# Fitting an antibody to the helices and acidic tail of a Toprim protein

An aspartate sat at the very tip of the target, a Toprim domain-containing protein from a Euryarchaeota archaeon. The starting antibody Fv met this acidic tail with VL arginines, while neighbouring VL residues lay along a target helix.

Target: MSSKFSKKWLIKIASAFEISKEKNRDGLPILVEGKRDKDFLLELGFSGTIEVLNRGWSLEKLAIYLLEKNQVISENKKPILSLLMDWDRTGEKLQKKLVQIFSSMDEIVDETLRNELIRTLNGRTKTVEGIRFILSELQELMD

Starting Fv: VH: QVQLQESGPGLVKPSQTLSLTCSFSGFPFNDRSEGIGWIRQPSGKGLEWLAYINAKDIKDYNPSLKSRLTISKDTSKNQVSLKITSVTAADTAVYFCARGTPRGSGYWGQGTLVTVSS VL: DIQMTQSTSSLSASVGDRVTITCRASQRIAIRLAWYQQKPGKAVKLLIYYAVSSESGVPSRFSGSGSGTDYTLTISSLQQEDFATYFCQQYRSLPLTFGQGTKLEIK

Co-folded model of the target and the binder:
Amino acid sequence: MSSKFSKKWLIKIASAFEISKEKNRDGLPILVEGKRDKDFLLELGFSGTIEVLNRGWSLEKLAIYLLEKNQVISENKKPILSLLMDWDRTGEKLQKKLVQIFSSMDEIVDETLRNELIRTLNGRTKTVEGIRFILSELQELMD
Amino acid sequence: QVQLQESGPGLVKPSQTLSLTCSFSGFPFNDRSEGIGWIRQPSGKGLEWLAYINAKDIKDYNPSLKSRLTISKDTSKNQVSLKITSVTAADTAVYFCARGTPRGSGYWGQGTLVTVSS
Amino acid sequence: DIQMTQSTSSLSASVGDRVTITCRASQRIAIRLAWYQQKPGKAVKLLIYYAVSSESGVPSRFSGSGSGTDYTLTISSLQQEDFATYFCQQYRSLPLTFGQGTKLEIK
Repeated sequence: MSSKFSKKWLIKIASAFEISKEKNRDGLPILVEGKRDKDFLLELGFSGTIEVLNRGWSLEKLAIYLLEKNQVISENKKPILSLLMDWDRTGEKLQKKLVQIFSSMDEIVDETLRNELIRTLNGRTKTVEGIRFILSELQELMD
Repeated sequence: QVQLQESGPGLVKPSQTLSLTCSFSGFPFNDRSEGIGWIRQPSGKGLEWLAYINAKDIKDYNPSLKSRLTISKDTSKNQVSLKITSVTAADTAVYFCARGTPRGSGYWGQGTLVTVSS
Repeated sequence: DIQMTQSTSSLSASVGDRVTITCRASQRIAIRLAWYQQKPGKAVKLLIYYAVSSESGVPSRFSGSGSGTDYTLTISSLQQEDFATYFCQQYRSLPLTFGQGTKLEIK
């Protein structure tokens, strides 16, 4: 029944979130811009670590804190976290700056979820928490 | 580069134990998200999942075969083994190992044929 | 156990055709659906996972769709190298189960 009404872009969004939920459950933290973004991911069933920007810290201090908190003795090929800032004007600047900061520490971040959301949402929203407009549809498609 | 290779006896007599080994390389095998599964395919027929083991020694078996299956690993050799006891002609198949994740496997070995014949 | 049904066991088509292969699950699998390609003498290839997501290196002519219990694999313009057997697999619940396969043959 839902497949008759489910648009392909909704299924693609659900798939991207399921892939990210799997990585998050298995130990990949996600860094989001605010608490509302975190709450949205929790409602989708994310069960691993979700970090939120600390507005009282510089981005460099935050990056060092996250590196120390989330770094595990492992192969250095793995991303330290999934980086998921909004894609409005402010979010784009935050994303680029944080990628640069982590890169200067020889760390890579996973941007796969963010890139897929931007591409597939196609301007329908520019924020992570703004995806809430399809929360019910996503929950019906996902676990 | 990810590689998996199955090795097995080729020919096994009925009632014997079939032993298979999967040698793998090119990917980490350290945490619970990293595992190896076994799948078989009788000639001209569909695929049947047999068993799975992850790097933390968590094991899952196909319930219809569980009493006959044993999966194990040797992390120092990058090997996973499967034993099937009391084989019959119904166990004749190509046996594959595959790098398993919750979403299936992107990397399969080429398979090894095992024939059960008197 | 969740049964996966591919109602068509064999399908004939020509190069350039648009081909659709269907797969039905006996219960809701929440898009935990993969598609595989198998050719004789070659390793099985994963094409699609989570119903719609393409594995790396898979040509764009392959796409997946569906939700709930009904899923499809579509090849938008069939190439000679696409003649193979295609399997769906659910990974929502153990045991992992496969459809019986759809063999795609030259018309």

Numbering runs sequentially along each chain, rather than by an antibody scheme, and binder residues are marked VH or VL. All structures and outcomes here were computed, and would need confirming by experiment. Each design was built from and compared with the reference, meaning the best design so far.

## Around CDR-L2 and the helix face

The first design changed VL tyrosine 49 to valine, at a framework position that rested against target Ile19. It ranked far worse than the reference, and no reliable binding pose emerged. Valine was probably too short to cover the isoleucine as the ring had.

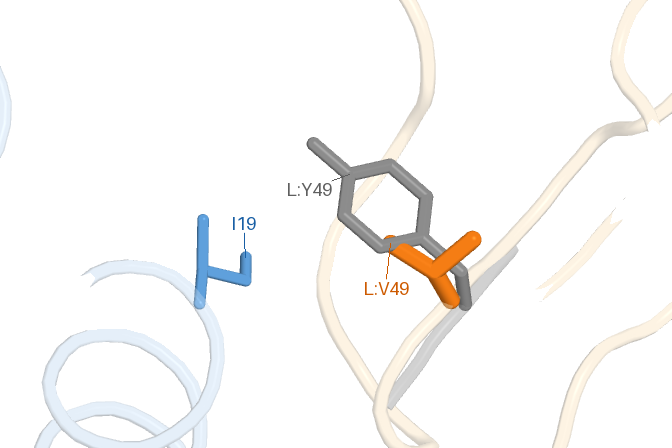
VL tyrosine 49 to valine beside target Ile19, with the old side chain gray, the new one orange and the target blue. In every panel, a dashed line is a polar contact in that particular model; some don't hold up in repeat predictions, and the text doesn't count them.

The next design paired VL alanine 30 to glycine with VL valine 52 to isoleucine. The alanine had grazed target Glu18 and the tail from Leu141 to Asp143, while the valine sat against target Ile11 and Lys12. The pair ranked worse, with an uncertain pose. A looser loop or crowding by the extra carbon could have been responsible.

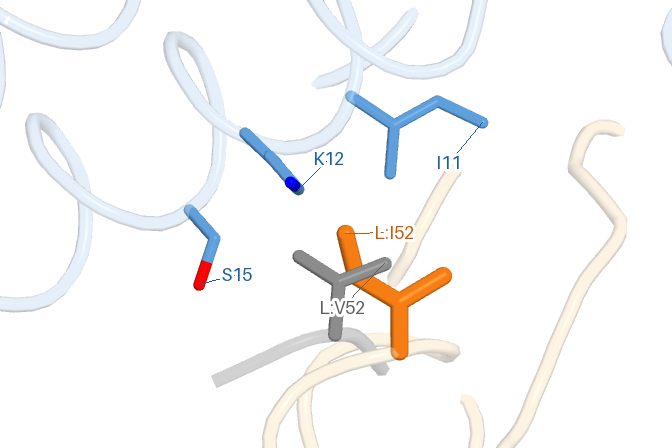
VL valine 52 to isoleucine near target Ile11, Lys12 and Ser15.

VL serine 53 to arginine came with VL arginine 92 to lysine. The serine had hydrogen-bonded to target Ser15, and VL Arg92 had lain against target Asp143 in a salt bridge. This design ranked far worse and could not be placed confidently. Lysine kept the charge but lacked arginine's broad hydrogen-bonding head, a possible cost, though either edit could have been at fault.

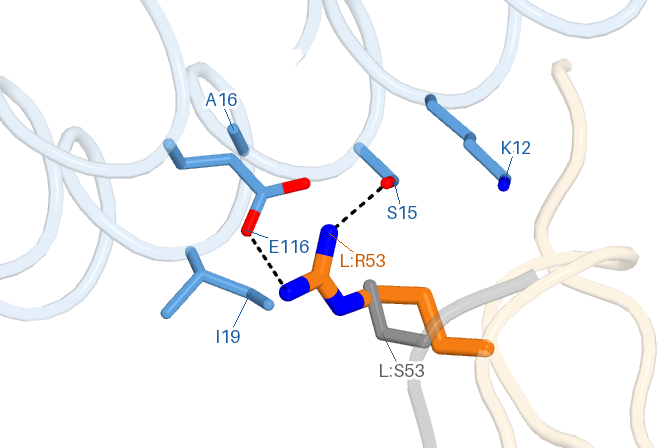
VL serine 53 to arginine near target Ser15, Ile19 and Glu116.

Another design combined VL valine 52 to tyrosine with VL serine 53 to asparagine, replacing the residues that met target Ile11, Lys12 and Ser15. It ranked far worse. No dependable pose was found, perhaps because enlarging adjacent side chains held the loop off the helix.

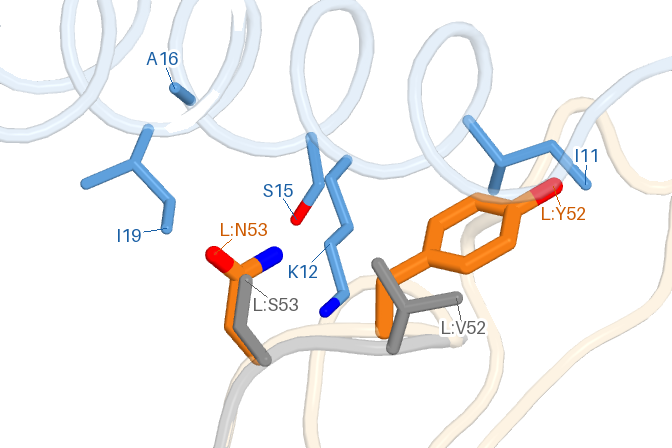
VL valine 52 to tyrosine and serine 53 to asparagine, laid onto the reference pose by target Ile11, Lys12 and Ser15.

VH serine 33 to isoleucine altered a contact with target Asp26. Its partner edit, VL tyrosine 50 to phenylalanine, changed a residue that covered target Ser15, Glu18 and Ile19 and made a backbone hydrogen bond to that serine. The ranking was far worse and the pose unresolved. Both edits removed a hydroxyl, so lost polar interactions were a plausible cause.

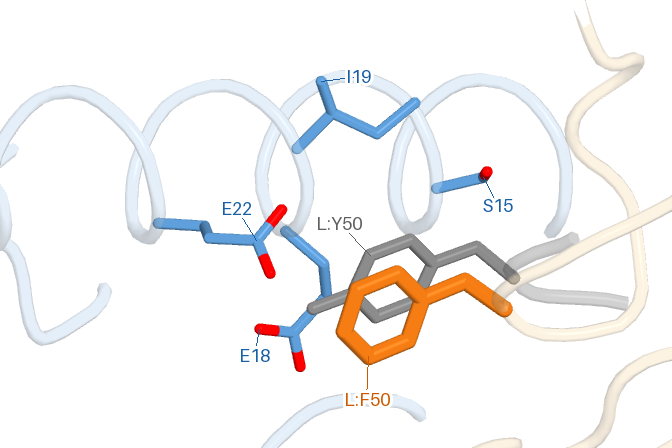
VL tyrosine 50 to phenylalanine, laid onto the reference pose by target Ser15, Glu18, Ile19 and Glu22.

Next came VL serine 53 to glycine and VL arginine 92 to asparagine, at the partners of target Ser15 and Asp143 respectively. Together they ranked far worse, without a trustworthy pose. Glycine offered no side-chain hydrogen bond and asparagine no charge, so either contact may have been missed.

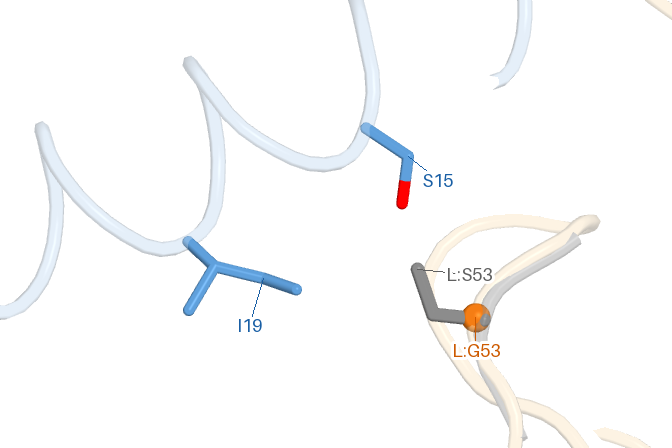
VL serine 53 to glycine, laid onto the reference pose by target Ser15 and Ile19.

VL arginine 28 to leucine was joined by VL tyrosine 50 to glycine. The arginine had hydrogen-bonded to the backbone of target Glu140 and Met142, and the tyrosine had covered the helix around target Glu18. This combination ranked far worse and gave no clear pose. It probably gave up polar contacts at the tail and packing on the helix at once.

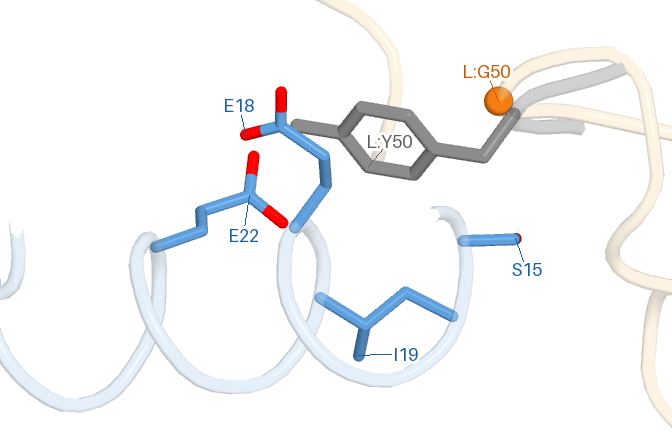
VL tyrosine 50 to glycine, laid onto the reference pose by target Ser15, Glu18, Ile19 and Glu22.

VL valine 52 to tyrosine was then tried alone, opposite target Ile11 and Lys12. The design ranked far worse, showing that this edit did harm even without the neighbouring asparagine. The pose was uncertain, but along with the isoleucine design, the result suggested little room beyond a valine.

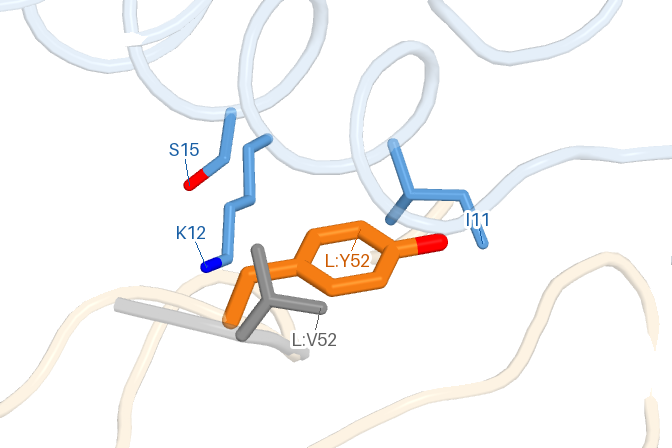
VL valine 52 to tyrosine, laid onto the reference pose by target Ile11, Lys12 and Ser15.

## CDR-H1 and the edge of CDR-L2

VH arginine 32 to proline was combined with VL serine 53 to arginine. The old residues had hydrogen-bonded to the backbone of target Arg25 and to target Ser15, respectively. This design ranked better, and both edits passed into the new reference.

VL Arg53 kept the hydrogen bond to target Ser15, lay across that residue and Ile19, and reached target Glu116 for a salt bridge. VH Pro32 made no steady contact. Nearby, VH Asp31 and Glu34 lost their salt bridges to target Lys78, and VH Ser33 left target Asp26. Arginine's long stem and charged tip seemed well suited to a hydrophobic patch with an acid beyond it, although neither edit was tested alone. Its earlier poor showing may have reflected the accompanying VL Lys92, or a need for the proline.

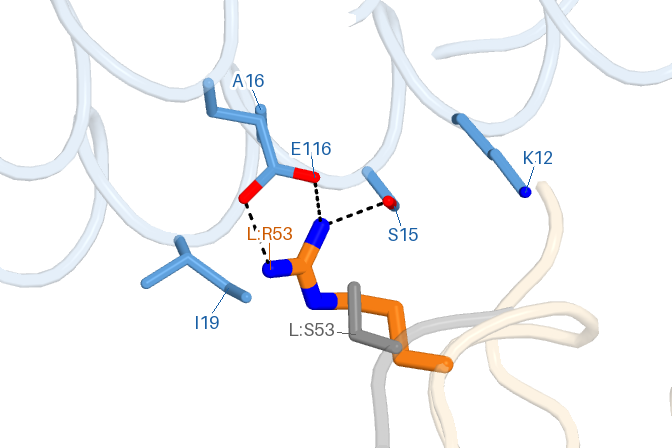
VL serine 53 to arginine among target Lys12, Ser15, Ile19 and Glu116.

## The VL loops between tail and helix

VL arginine 28 to glutamate reversed the charge of a residue that bonded to the backbone of target Glu140 and Met142 and now also paired with Asp143. The design ranked far worse. The glutamate found no lasting partner, although VL Ile31 gained contact with target Ile11. An acid could not replace arginine as a hydrogen-bond donor, and the acidic tail likely repelled it.

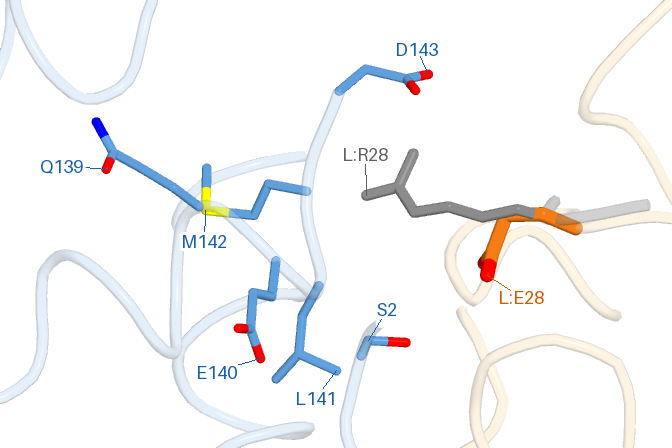
VL arginine 28 to glutamate beside target Glu140, Met142 and Asp143.

VL isoleucine 31 to proline accompanied VL tyrosine 50 to methionine. The isoleucine had touched target Ala14 and Ser15. In this reference the tyrosine spanned target Ser15, Glu18, Ile19 and Glu22, hydrogen-bonding to the last. A far worse ranking followed, with no reliable pose. Proline may have distorted CDR-L1, and methionine supplied neither ring nor hydroxyl.

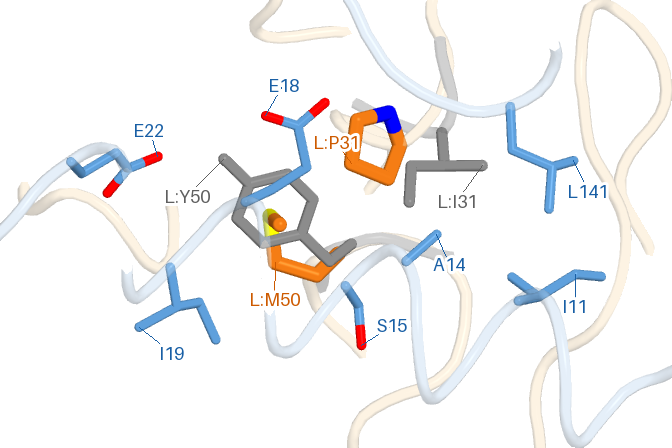
VL isoleucine 31 to proline and tyrosine 50 to methionine, laid onto the reference pose by target Ala14, Ser15 and Glu22.

VL arginine 53 to serine restored the starting residue, alongside VL arginine 92 to lysine. The arginines had formed salt bridges with target Glu116 and Asp143, respectively. The result ranked far worse, its placement uncertain. Serine presumably could not reach target Glu116. Both designs containing VL Lys92 had now fared badly, which cast suspicion on it without isolating it.

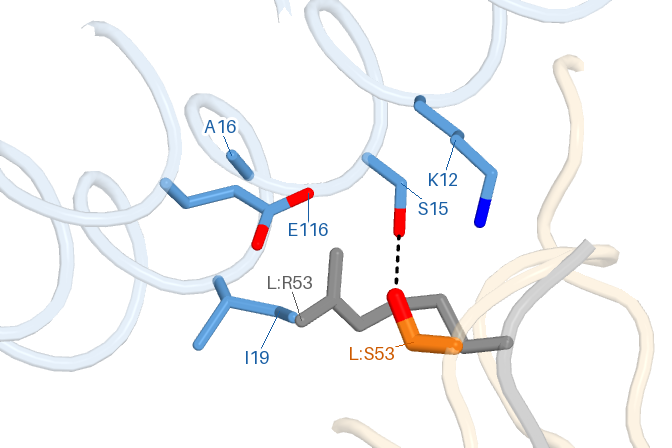
VL arginine 53 to serine near target Ser15, Ile19 and Glu116.

VL isoleucine 31 to valine and VL tyrosine 50 to proline revisited the contacts running from target Ala14 to Glu22. They ranked far worse and yielded no convincing pose. The smaller side chains probably covered less of the helix, and proline may also have bent CDR-L2.

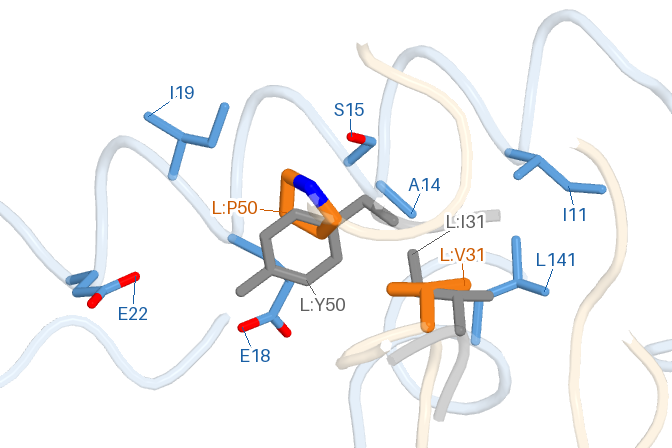
VL isoleucine 31 to valine and tyrosine 50 to proline near target Ala14, Ser15, Ile19 and Glu22.

VL arginine 32 to leucine replaced the salt-bridge partner of target Glu18 and Asp143, while VL tyrosine 50 to arginine replaced the ring on the helix. This design ranked far worse, with no settled pose. Despite the nearby glutamates, the new arginine apparently could not make up for the lost ring, the lost salt bridges, or both.

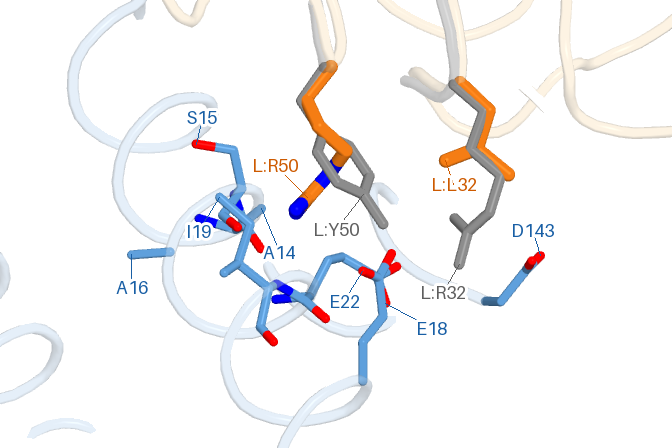
VL arginine 32 to leucine and tyrosine 50 to arginine, laid onto the reference pose by target Glu18, Glu22 and Asp143.

VL arginine 32 to lysine, on its own, changed the same partner of target Glu18 and Asp143. It ranked better and became the reference. The lysine kept only the salt bridge to target Asp143, but new packing appeared elsewhere: VL Ala30 against target Met142, VL Ile31 against target Ile11, and VL Val52 against target Lys8. A slimmer positive side chain may have let the surrounding loops settle closer.

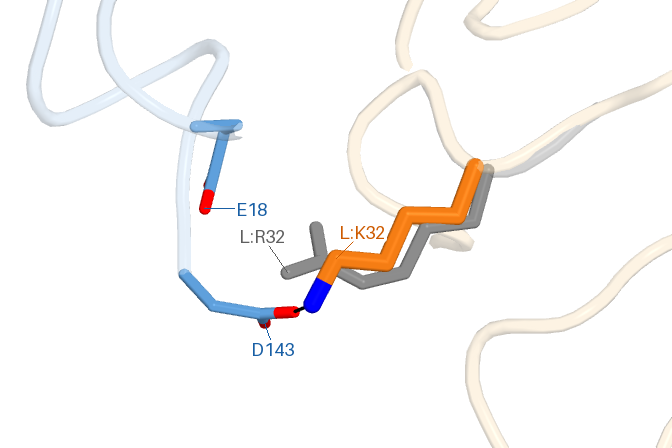
VL arginine 32 to lysine with target Glu18 and Asp143.

## Both ends of the helix

VH aspartate 31 to leucine was paired with VL alanine 51 to leucine. The aspartate had only brushed target Lys78, and the alanine had no consistent contact. The design ranked better, and both edits were kept.

VH Leu31 now rested on target Asp26, and VL Leu51 on target Ile11. VH Pro32 also met target Asp26, and VH Ser33 hydrogen-bonded to it. In exchange, target Met142 lost its hydrogen bond with VL Arg28 and its packing with VL Ala30, and VL Ile31 left target Ile11. The leucines plausibly extended packing at opposite ends of the helix, though their contributions could not be separated.

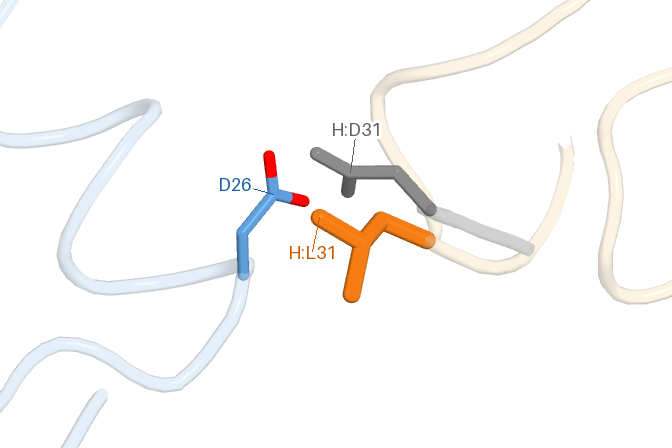
VH aspartate 31 to leucine beside target Asp26, with the old binder laid onto the new pose.

## The whole interface

That design was the best overall, ranking far better than the start with a confidently predicted interface. It carried VH Leu31 and Pro32, together with VL Lys32, Leu51 and Arg53.

Final Fv: VH: QVQLQESGPGLVKPSQTLSLTCSFSGFPFNLPSEGIGWIRQPSGKGLEWLAYINAKDIKDYNPSLKSRLTISKDTSKNQVSLKITSVTAADTAVYFCARGTPRGSGYWGQGTLVTVSS VL: DIQMTQSTSSLSASVGDRVTITCRASQRIAIKLAWYQQKPGKAVKLLIYYLVRSESGVPSRFSGSGSGTDYTLTISSLQQEDFATYFCQQYRSLPLTFGQGTKLEIK

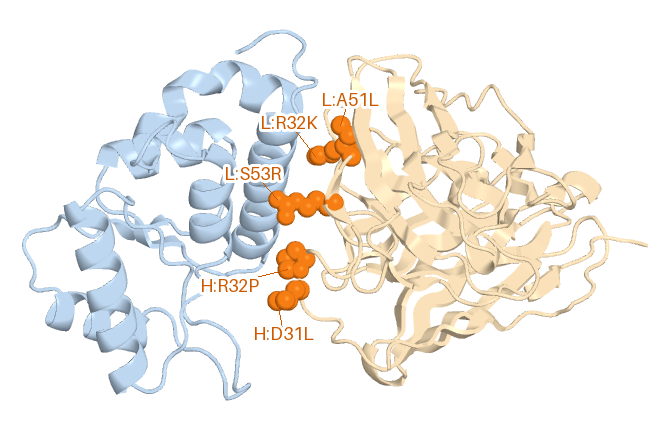
The final complex, with the target pale blue, the binder pale orange and side chains that differ from the start as orange spheres.

At the target's acidic tail, the predictions favored positive hydrogen-bond donors: arginine at VL 28 and probably VL 92, with lysine preferred at VL 32. Along the helix they favored close packing from VL Ile31, Tyr50, Leu51 and a compact Val52, with VL Tyr49 retained and the long VL Arg53 reaching target Glu116. Around target Asp26, the favored combination was nonpolar VH Leu31 and Pro32 beside a hydrogen-bonding VH Ser33.

The clearest things to avoid were glutamate at VL 28, valine at VL 49 and a bulky tyrosine at VL 52. Every design that replaced VL Tyr50 also ranked far worse, although each carried a second edit.